# Editing an antibody against ribosomal protein S11

The target is ribosomal protein S11, a component of the small ribosomal subunit, from a fungus in the family Mycosphaerellaceae.

Target sequence: MTSPGEREKPYRLHVYATKHNTHLTFSKMVDVLLSLSAGNIGFRKAGRGSYDAAYQLGAFALKQMQEKGMLRDLHSLQVVMRGYGAGREAMTKIILGSEGRFIRNKITSVVDATRLKQGGPRSKKPRRLG

The binder is an antibody Fv, with VH and VL each numbered sequentially along the chain.

Starting design: VH: EVQLVESGGGLVQPGGSLRLSCAASGFTVRNVFIHWVRQAPGKGLEWVGWILSNLGKTDYADSVKGRFTISADTSKNTAYLQMNSLRAEDTAVYYCARNPQALDYWGQGTLVTVSS VL: DIQMTQSPSSLSASVGDRVTITCRASQDISDVLAWYQQKPGKAPKLLIYSADTLKSGVPSRFSGSGSGTDFTLTISSLQPEDFATYYCQQGLDYPYTFGQGTKVEIK

Folding the sequences together gives this model.
């Protein structure tokens, strides 16, 4: 038989980093445990896409996850990076720095979900993905 | 099946250079931390460094910082440890390993001997 | 750096004995501790992660416990294939650091 927790899907941390905003979603299987954007912590308009906004968002999110006990049963974490906004580098810094120390050893993979050629030859408008 | 296979070890003189390879199968190298860990003959384990290719990041133990460089060729699903300015204390079996929580899969190791 | 201290450095035991190895961290590492077994000429093999979680395929005679700074690996009934060196490792902060090892020998 496989390891303990074989019937549980891994936890995921989705980082959606556009030039205009950063969104973070932390989930256990299909259940969203935390969903935040730069606007949710007080950044407005152009500031929402900044590196500083994303860094503060990431630090806040990890603190919330730790304080609310969301990390207690965490054994496997997939990080999904989508987009090339400033939030990508900000979250990389957070994951690898002191704020991320309690999740870093749980990371089983870091996947790039950015579509480099999304909507390329198609004539339709690009799809909006969450 | 997850496998890691190190190669490239050998005898080298102090001040010399050597490049080790870590060929991986059963998973995609760029998606995970790949670590290098070494073990001097008759001694314990010492972490050397890691690479996480999808984030473009590496880190190193102070004992090798500036002399060793970890890289990866994602098209070959292979990580590398470039060792420069080798010293006698770098003599060790070098392992590559991968990390979901702890180092769950290790290669068999490759011996590097630094001796005049 | 977080220092890991194992005790004892070596022990002699007979098949069937209960063996206990301890590991102490220089600061609180929560449950972010792994145990490895290494036989001569072989790579280390992960036994336990998160202090108490047995890796798939590892015999149930191995168990781990502890949190914070004090951790224990127990082999409930030693088998001939268990004569090896055991290492603890903290995975909370880089650099990863290992205990100095505990050699389990045939009495």
């Amino acid at each position: 038989m496989t390891s303990p927790g074989e019937r549980e899907k891994p936890y995921r941390l989705h980082v959606y980093a556009t030039k205009h905003n950063t969104h973070l979603t932390f989930s256990k299987m299909v259940d969203v445990l935390l969903s935040l954007s730069a606007g949710n912590i007080g950044f407005r308009k152009a500031g929402r896409g900044s590196y500083d906004a994303a860094y503060q968002l990431g630090a806040f999110a990890l603190k919330q996850m730790q304080e609310k006990g969301m990390l207690r049963d965490l054994h496997s974490l997939q990080v999904v990076m989508r987009g090339y906004g400033a939030g990508r580098e900000a979250m990389t810094k957070i994951i690898l720095g002191s704020e991320g120390r309690f999740i870093r050893n749980k990371i089983t993979s870091v996947v790039d979900a950015t579509r480099l050629k999304q909507g390329g030859p198609r004539s339709k408008k690009p799809r909006r993905l969450g | 099946e997850v496998q890691l296979v190190e190669s490239g070890g050998g005898l080298v003189q102090p001040g010399g250079s050597l490049r080790l390879s870590c060929a991986a199968s059963g998973f995609t190298v760029r998606n995970v931390f790949i670590h290098w860990v070494r073990q001097a003959p008759g001694k314990g384990l010492e972490w050397v460094g890691w690479i996480l290719s999808n984030l473009g990041k590496t880190d190193y133990a102070d004992s090798v910082k500036g002399r060793f460089t970890i890289s990866a060729d994602t098209s070959k699903n292979t990580a590398y440890l470039q060792m420069n300015s080798l010293r006698a204390e770098d003599t060790a079996v070098y392992y590559c390993a991968r990390n979901p929580q702890a180092l769950d899969y290790w290669g068999q190791g490759t011996l590097v001997t630094v001796s005049s | 750096d977080i220092q890991m201290t194992q005790s004892p450095s070596s022990l002699s035991a007979s098949v069937g004995d209960r063996v206990t190895i301890t590991c102490r961290a220089s600061q609180d590492i929560s449950d972010v501790l792994a145990w490895y077994q290494q036989k001569p000429g072989k790579a280390p093999k992960l036994l336990i992660y998160s202090a108490d979680t047995l890796k798939s395929g590892v015999p149930s005679r191995f168990s781990g416990s502890g949190s914070g700074t004090d951790f224990t690996l127990t082999i409930s009934s030693l088998q001939p294939e268990d004569f090896a060196t055991y290492y603890c490792q903290q995975g909370l902060d880089y650099p990863y650091t290992f205990g100095q090892g505990t050699k389990v020998e045939i009495k």

The site combines a strand around target V110, a helix bearing E89, T92 and L96, and a largely basic stretch from R101 to K106. At the start, VH covers the strand and helix, while VL CDR-L3 and VH CDR-H3 meet the basic stretch. All structures and outcomes here are model predictions, not experimental measurements.

## VL L92S + D93E

In CDR-L3, VL L92 rests against target R101 and F102, and VL D93 forms a salt bridge with R104. The variant ranks lower than the starting design, which remains the running best.

S92 makes a backbone hydrogen bond to R104 but lacks leucine's packing, while E93 only grazes R104. Either loss could matter.

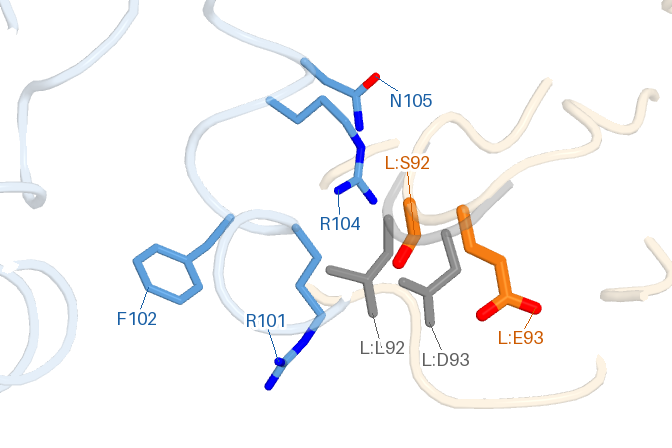
VL L92S + D93E beside target R101, F102, R104 and N105, with old side chains gray, new ones orange and target residues blue. Here and below, any dashes link polar atoms that lie close in one sampled model; only those that persist from model to model count as bonds in the text.

## VL S56Y + D93Y

VL S56, in CDR-L2, has no lasting target contact, and VL D93 pairs with target R104. With tyrosine at both positions, predicted binding is about the same, and neither edit is kept.

Y56 brushes target G5 and E6, and Y93 lies against R101. The new packing may offset the missing salt bridge, or the bridge may contribute little.

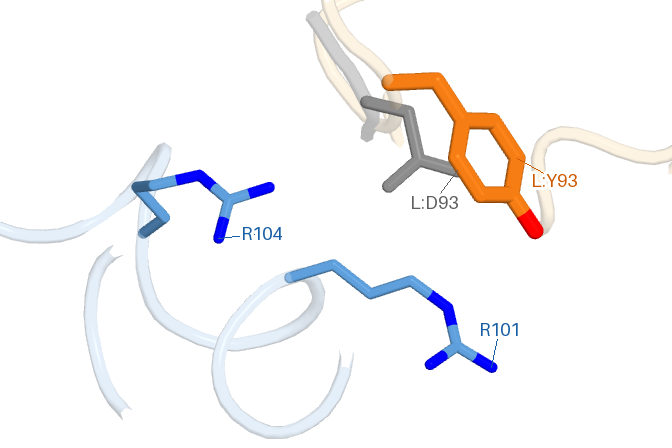
VL D93Y with target R101 and R104.

## VL Y94F

VL Y94 in CDR-L3 leans on target R104. Removing its hydroxyl is predicted to strengthen binding, and this variant becomes the running best.

F94 leans on the same arginine, so the contacts alone don't explain the gain. Perhaps a plain aromatic ring suits this spot because it avoids the cost of stripping water from a hydroxyl.

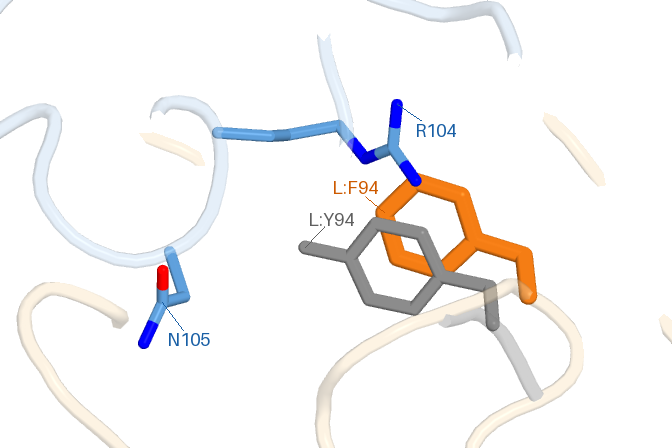
VL Y94F with target R104 and N105.

## VL S30N + L92V

VL S30 in CDR-L1 skims target F102. VL L92 touches R101 and F102, and its backbone now hydrogen-bonds to R104. The variant ranks about level with the running best and is set aside.

N30 makes fuller contact with F102, to no evident benefit. V92 preserves leucine's contacts, suggesting that a smaller hydrophobe can serve here.

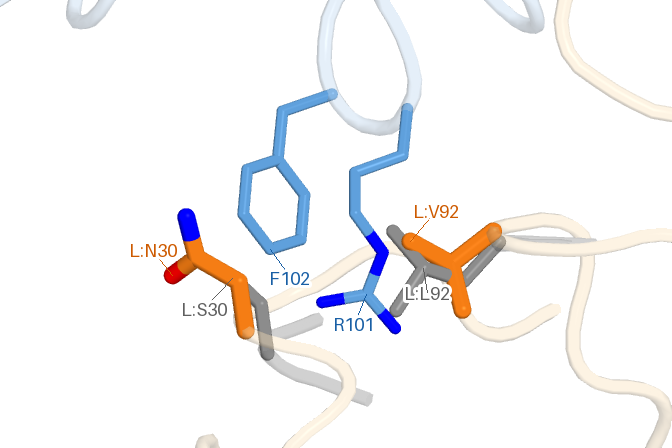
VL S30N + L92V with target R101 and F102.

## VH L103D

VH L103, in CDR-H3, makes no consistent contact with the target. The aspartate variant is more likely to bind, by the model, and takes over as the running best.

D103 itself only grazes target T108, but its neighbors change partners. VH N99 now nestles against T108 and hydrogen-bonds to its backbone, while VH P100 leaves T108 and VH Q101 loses its bond to the H75 backbone. The benefit is probably indirect, arising from how the loop sits.

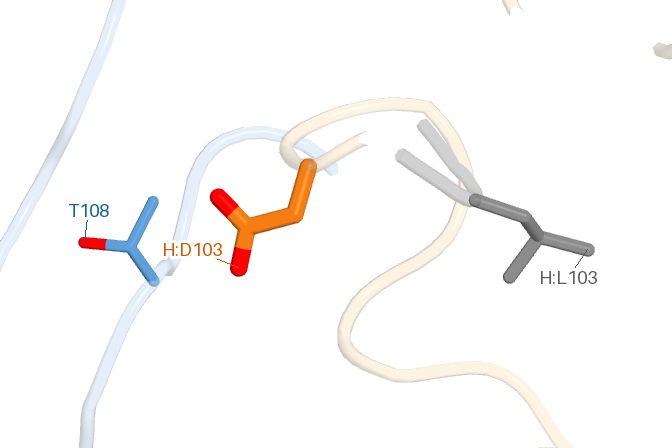
VH L103D near target T108, with the old binder laid onto the new pose.

## VH N54D

VH N54 in CDR-H2 hydrogen-bonds to the backbone of target V110. Swapping its amide for a carboxylate is predicted to weaken binding, so the edit is dropped.

D54 instead touches target D112 and bonds to its backbone, while VH N31 gains a bond to the V110 backbone. Placing one acid beside another may cost more than these bonds repay.

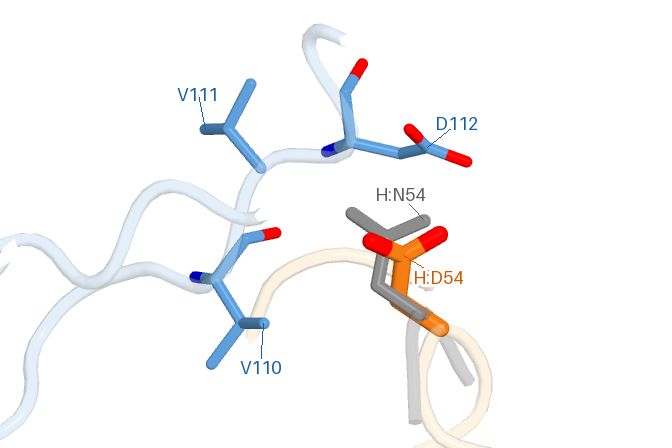
VH N54D with target V110, V111 and D112.

## VL T53L

VL T53 in CDR-L2 makes glancing contact with target H75. Leucine leaves predicted binding essentially unchanged, and the running best stands.

L53 does settle against H75, but extra hydrophobic contact with this loop residue seems to be worth little.

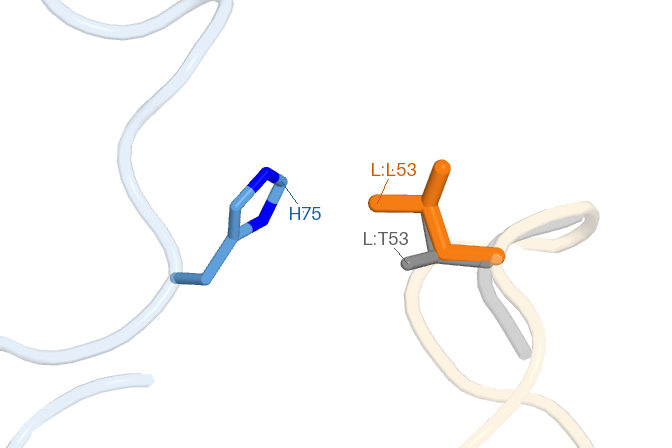
VL T53L with target H75.

## VH V32L + VL L92D

VH V32 in CDR-H1 just reaches target T108, while VL L92 lies against R101 and F102. This variant ranks far lower than the running best and is discarded.

L32 presses against T108, and VH N99 loses its hold there, bonding to the I107 backbone instead. VH F33 moves from I107 to R104. D92 keeps the backbone bond to R104 and gains a salt bridge with R101, but gives up leucine's packing. Crowding near T108, lost hydrophobic contact or both could be responsible.

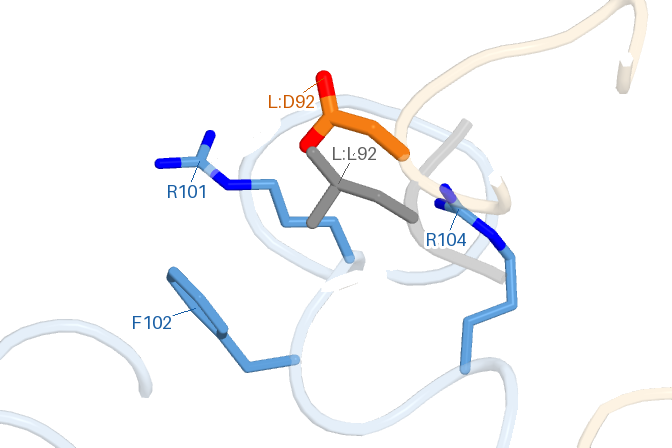
VL L92D with target R101, F102 and R104.

## VH N54G + N99D

VH N54 and VH N99 hydrogen-bond to the target backbone at V110 and T108, respectively. With both replaced, the design is far less likely to bind, by the model, and the edits are dropped.

G54 has no lasting contact, and D99 only brushes I107. Asparagine's side chain can donate a hydrogen bond to a backbone carbonyl, which neither replacement side chain can do. Loosening both holds probably explains the drop, though their shares are unknown.

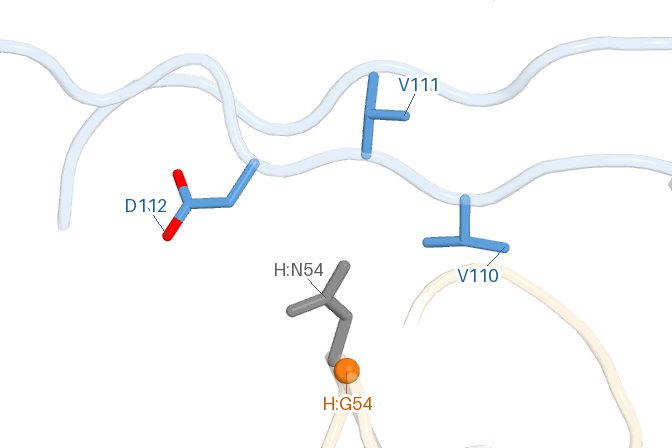
VH N54G with target V110, V111 and D112.

## VL L92I

VL L92 sits against target R101 and F102. Its isomer isoleucine ranks about the same, so leucine stays.

I92 retains the R101 contact and the backbone bond to R104, but not the F102 contact. VL Y96 gains a hydrogen bond to R104, while VL Y49 leaves H75 and VL D93 loses a salt bridge with R101. The hydrophobe's exact shape appears to matter little.

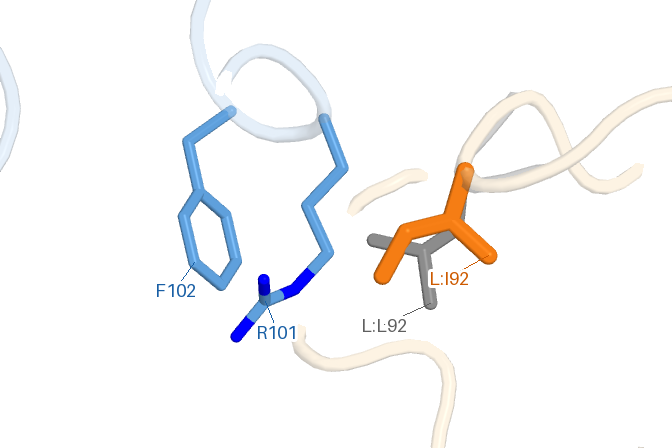
VL L92I with target R101 and F102.

## VL D93E

In the running best, VL D93 forms salt bridges with target R101 and R104. Lengthening it to glutamate makes no clear difference to predicted binding, and the edit is not kept.

E93 only skims R104, while VL Y96 picks up a hydrogen bond to that arginine. The bridges therefore look dispensable. This also points toward L92S as the liability in L92S + D93E, although that pair was tried on a different background.

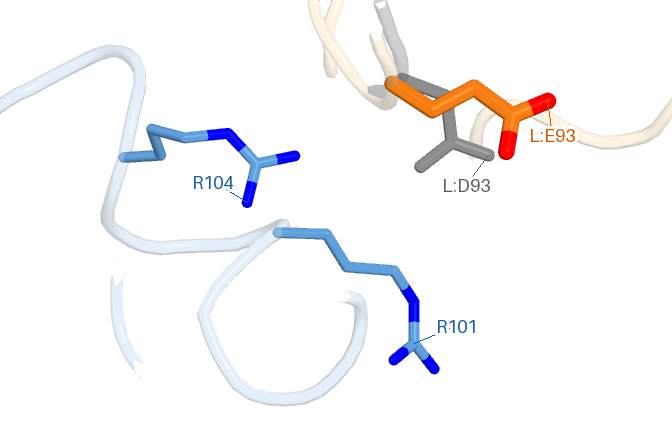
VL D93E with target R101 and R104.

## VH L55R

VH L55 in CDR-H2 fits against target M81, T92 and V110. The arginine variant is about as likely to bind, by the model, and is not carried forward.

R55 still touches M81 and T92, adding a salt bridge with E89 and a hydrogen bond to T92. However, it leaves V110 and lies against the like-charged R88. The gains and costs plausibly cancel.

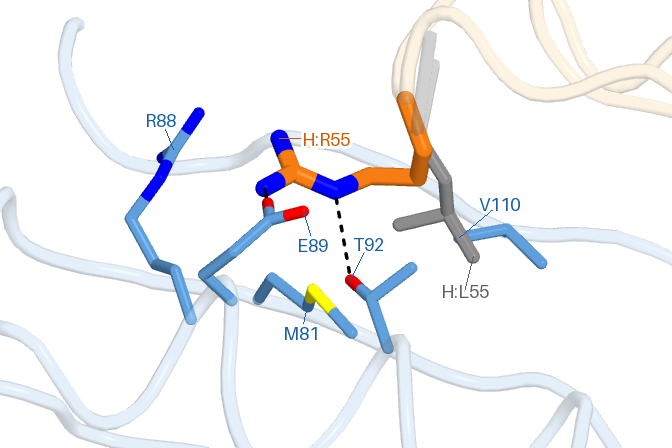
VH L55R with target M81, R88, E89, T92 and V110.

## VL T53V

VL T53 lightly touches target H75. Replacing its hydroxyl with a methyl group leaves the ranking about where it was, so threonine remains.

Like leucine, V53 makes fuller contact with H75, again suggesting that this contact adds little.

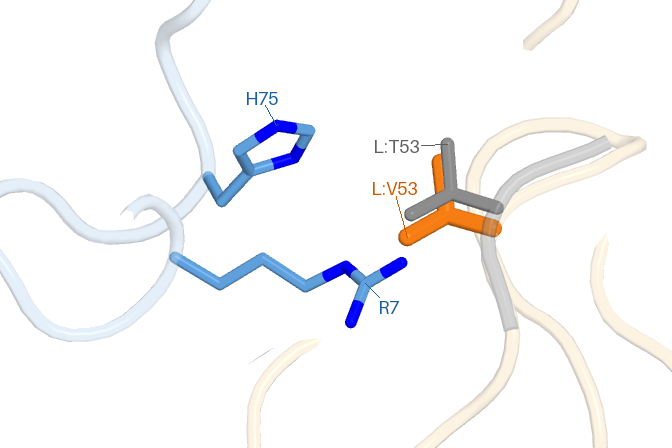
VL T53V with target R7 and H75.

## VL F94Y

VL F94 rests on target R104. Restoring the original tyrosine is predicted to diminish binding, and phenylalanine stays.

Y94 keeps the packing and adds a hydrogen bond to R104, as does VL Y96, while VL D93 loses its bridge to R104. Since D93E loses that bridge harmlessly, the hydroxyl itself is the likelier burden: its new bond may not repay the cost of shedding water.

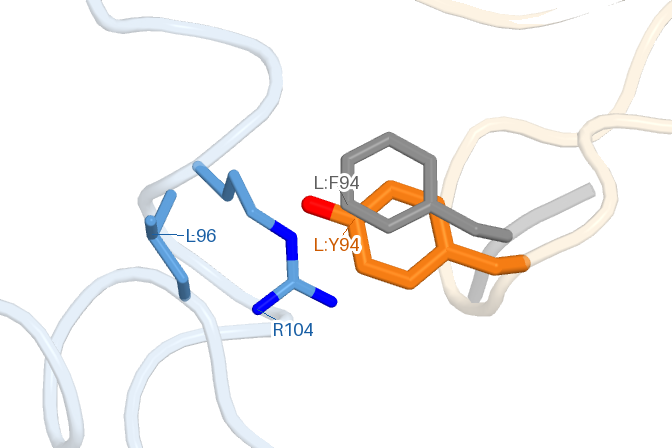
VL F94Y with target L96 and R104.

## VL L92M + Y96P

VL L92 contacts target R101 and F102, and VL Y96, also in CDR-L3, brushes R104 and N105. The pair ranks lower and is set aside.

M92 keeps leucine's contacts, but P96 no longer engages the target, and VL D93 loses its salt bridges. Proline may reshape the loop, though neither edit was tried alone.

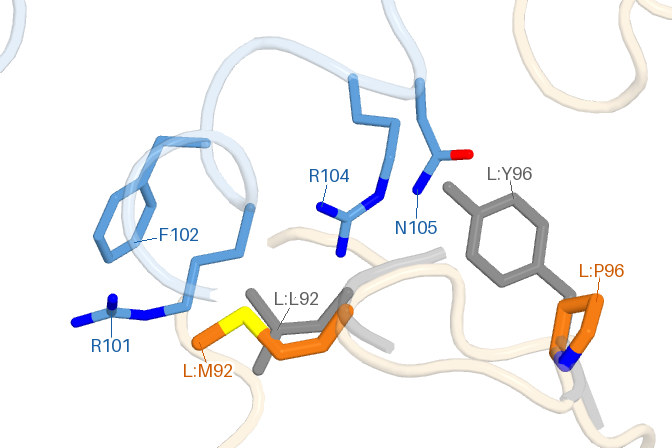
VL L92M + Y96P with target R101, F102, R104 and N105.

## VH N54L + VL K55Q

VH N54 bonds to the backbone of target V110, while VL K55 in CDR-L2 has no stable target contact. Together, the edits are predicted to boost binding, and the variant becomes the running best.

L54 gives up the hydrogen bond but lies along V110, V111 and D112, and VH N31 gains a bond to the V110 backbone. Q55 hydrogen-bonds to target R7, which also gains bonds with the backbone of VH Q101 and A102. Leucine may suit the valine-rich strand, and removing lysine's charge may let R7 approach. Neither edit can be credited separately.

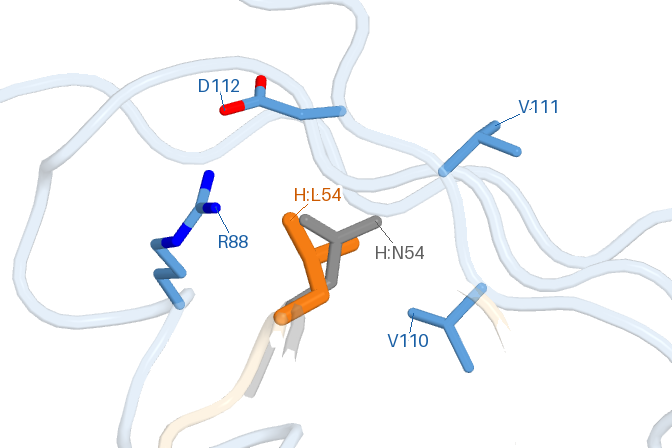
VH N54L with target R88, V110, V111 and D112.

## The final design

The best design overall carries VH N54L + L103D and VL K55Q + Y94F. It ranks far higher than the start, and its interface is predicted with confidence.

Final design: VH: EVQLVESGGGLVQPGGSLRLSCAASGFTVRNVFIHWVRQAPGKGLEWVGWILSLLGKTDYADSVKGRFTISADTSKNTAYLQMNSLRAEDTAVYYCARNPQADDYWGQGTLVTVSS VL: DIQMTQSPSSLSASVGDRVTITCRASQDISDVLAWYQQKPGKAPKLLIYSADTLQSGVPSRFSGSGSGTDFTLTISSLQPEDFATYYCQQGLDFPYTFGQGTKVEIK

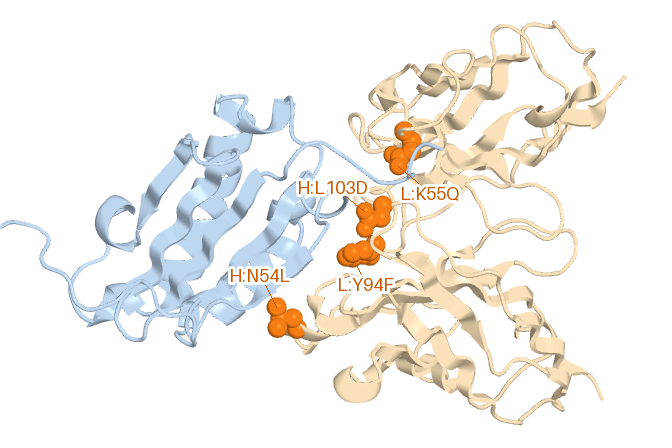
The whole final complex, with the target pale blue, the binder pale orange and side chains that differ from the start as orange spheres.

## What this target wants

The predictions favor hydrophobic cover over the target's strand and helix, supplied by VH L52, L54 and L55 around V110 and VH F33 and W50 at L96. Polar anchors complement it: VH N31 and N99 bond to the backbone at V110 and T108, and VH K57 pairs with E89. Several of these positions were never varied. Aspartate is favored over leucine at VH 103, and neutral glutamine at VL 55, facing R7, is favored in combination with VH L54.

Along the basic stretch, the predictions favor phenylalanine at VL 94 against R104 and appear to prefer a hydrophobe at VL 92 against R101. VL 53, VL 93 and VH 55 tolerate the replacements tried.

The clearest things to avoid are aspartate at VH 54, beside target D112, and tyrosine at VL 94. With less certainty, because they were tried only in pairs, the predictions also disfavor serine or aspartate at VL 92, proline at VL 96, leucine at VH 32, glycine at VH 54 and aspartate at VH 99.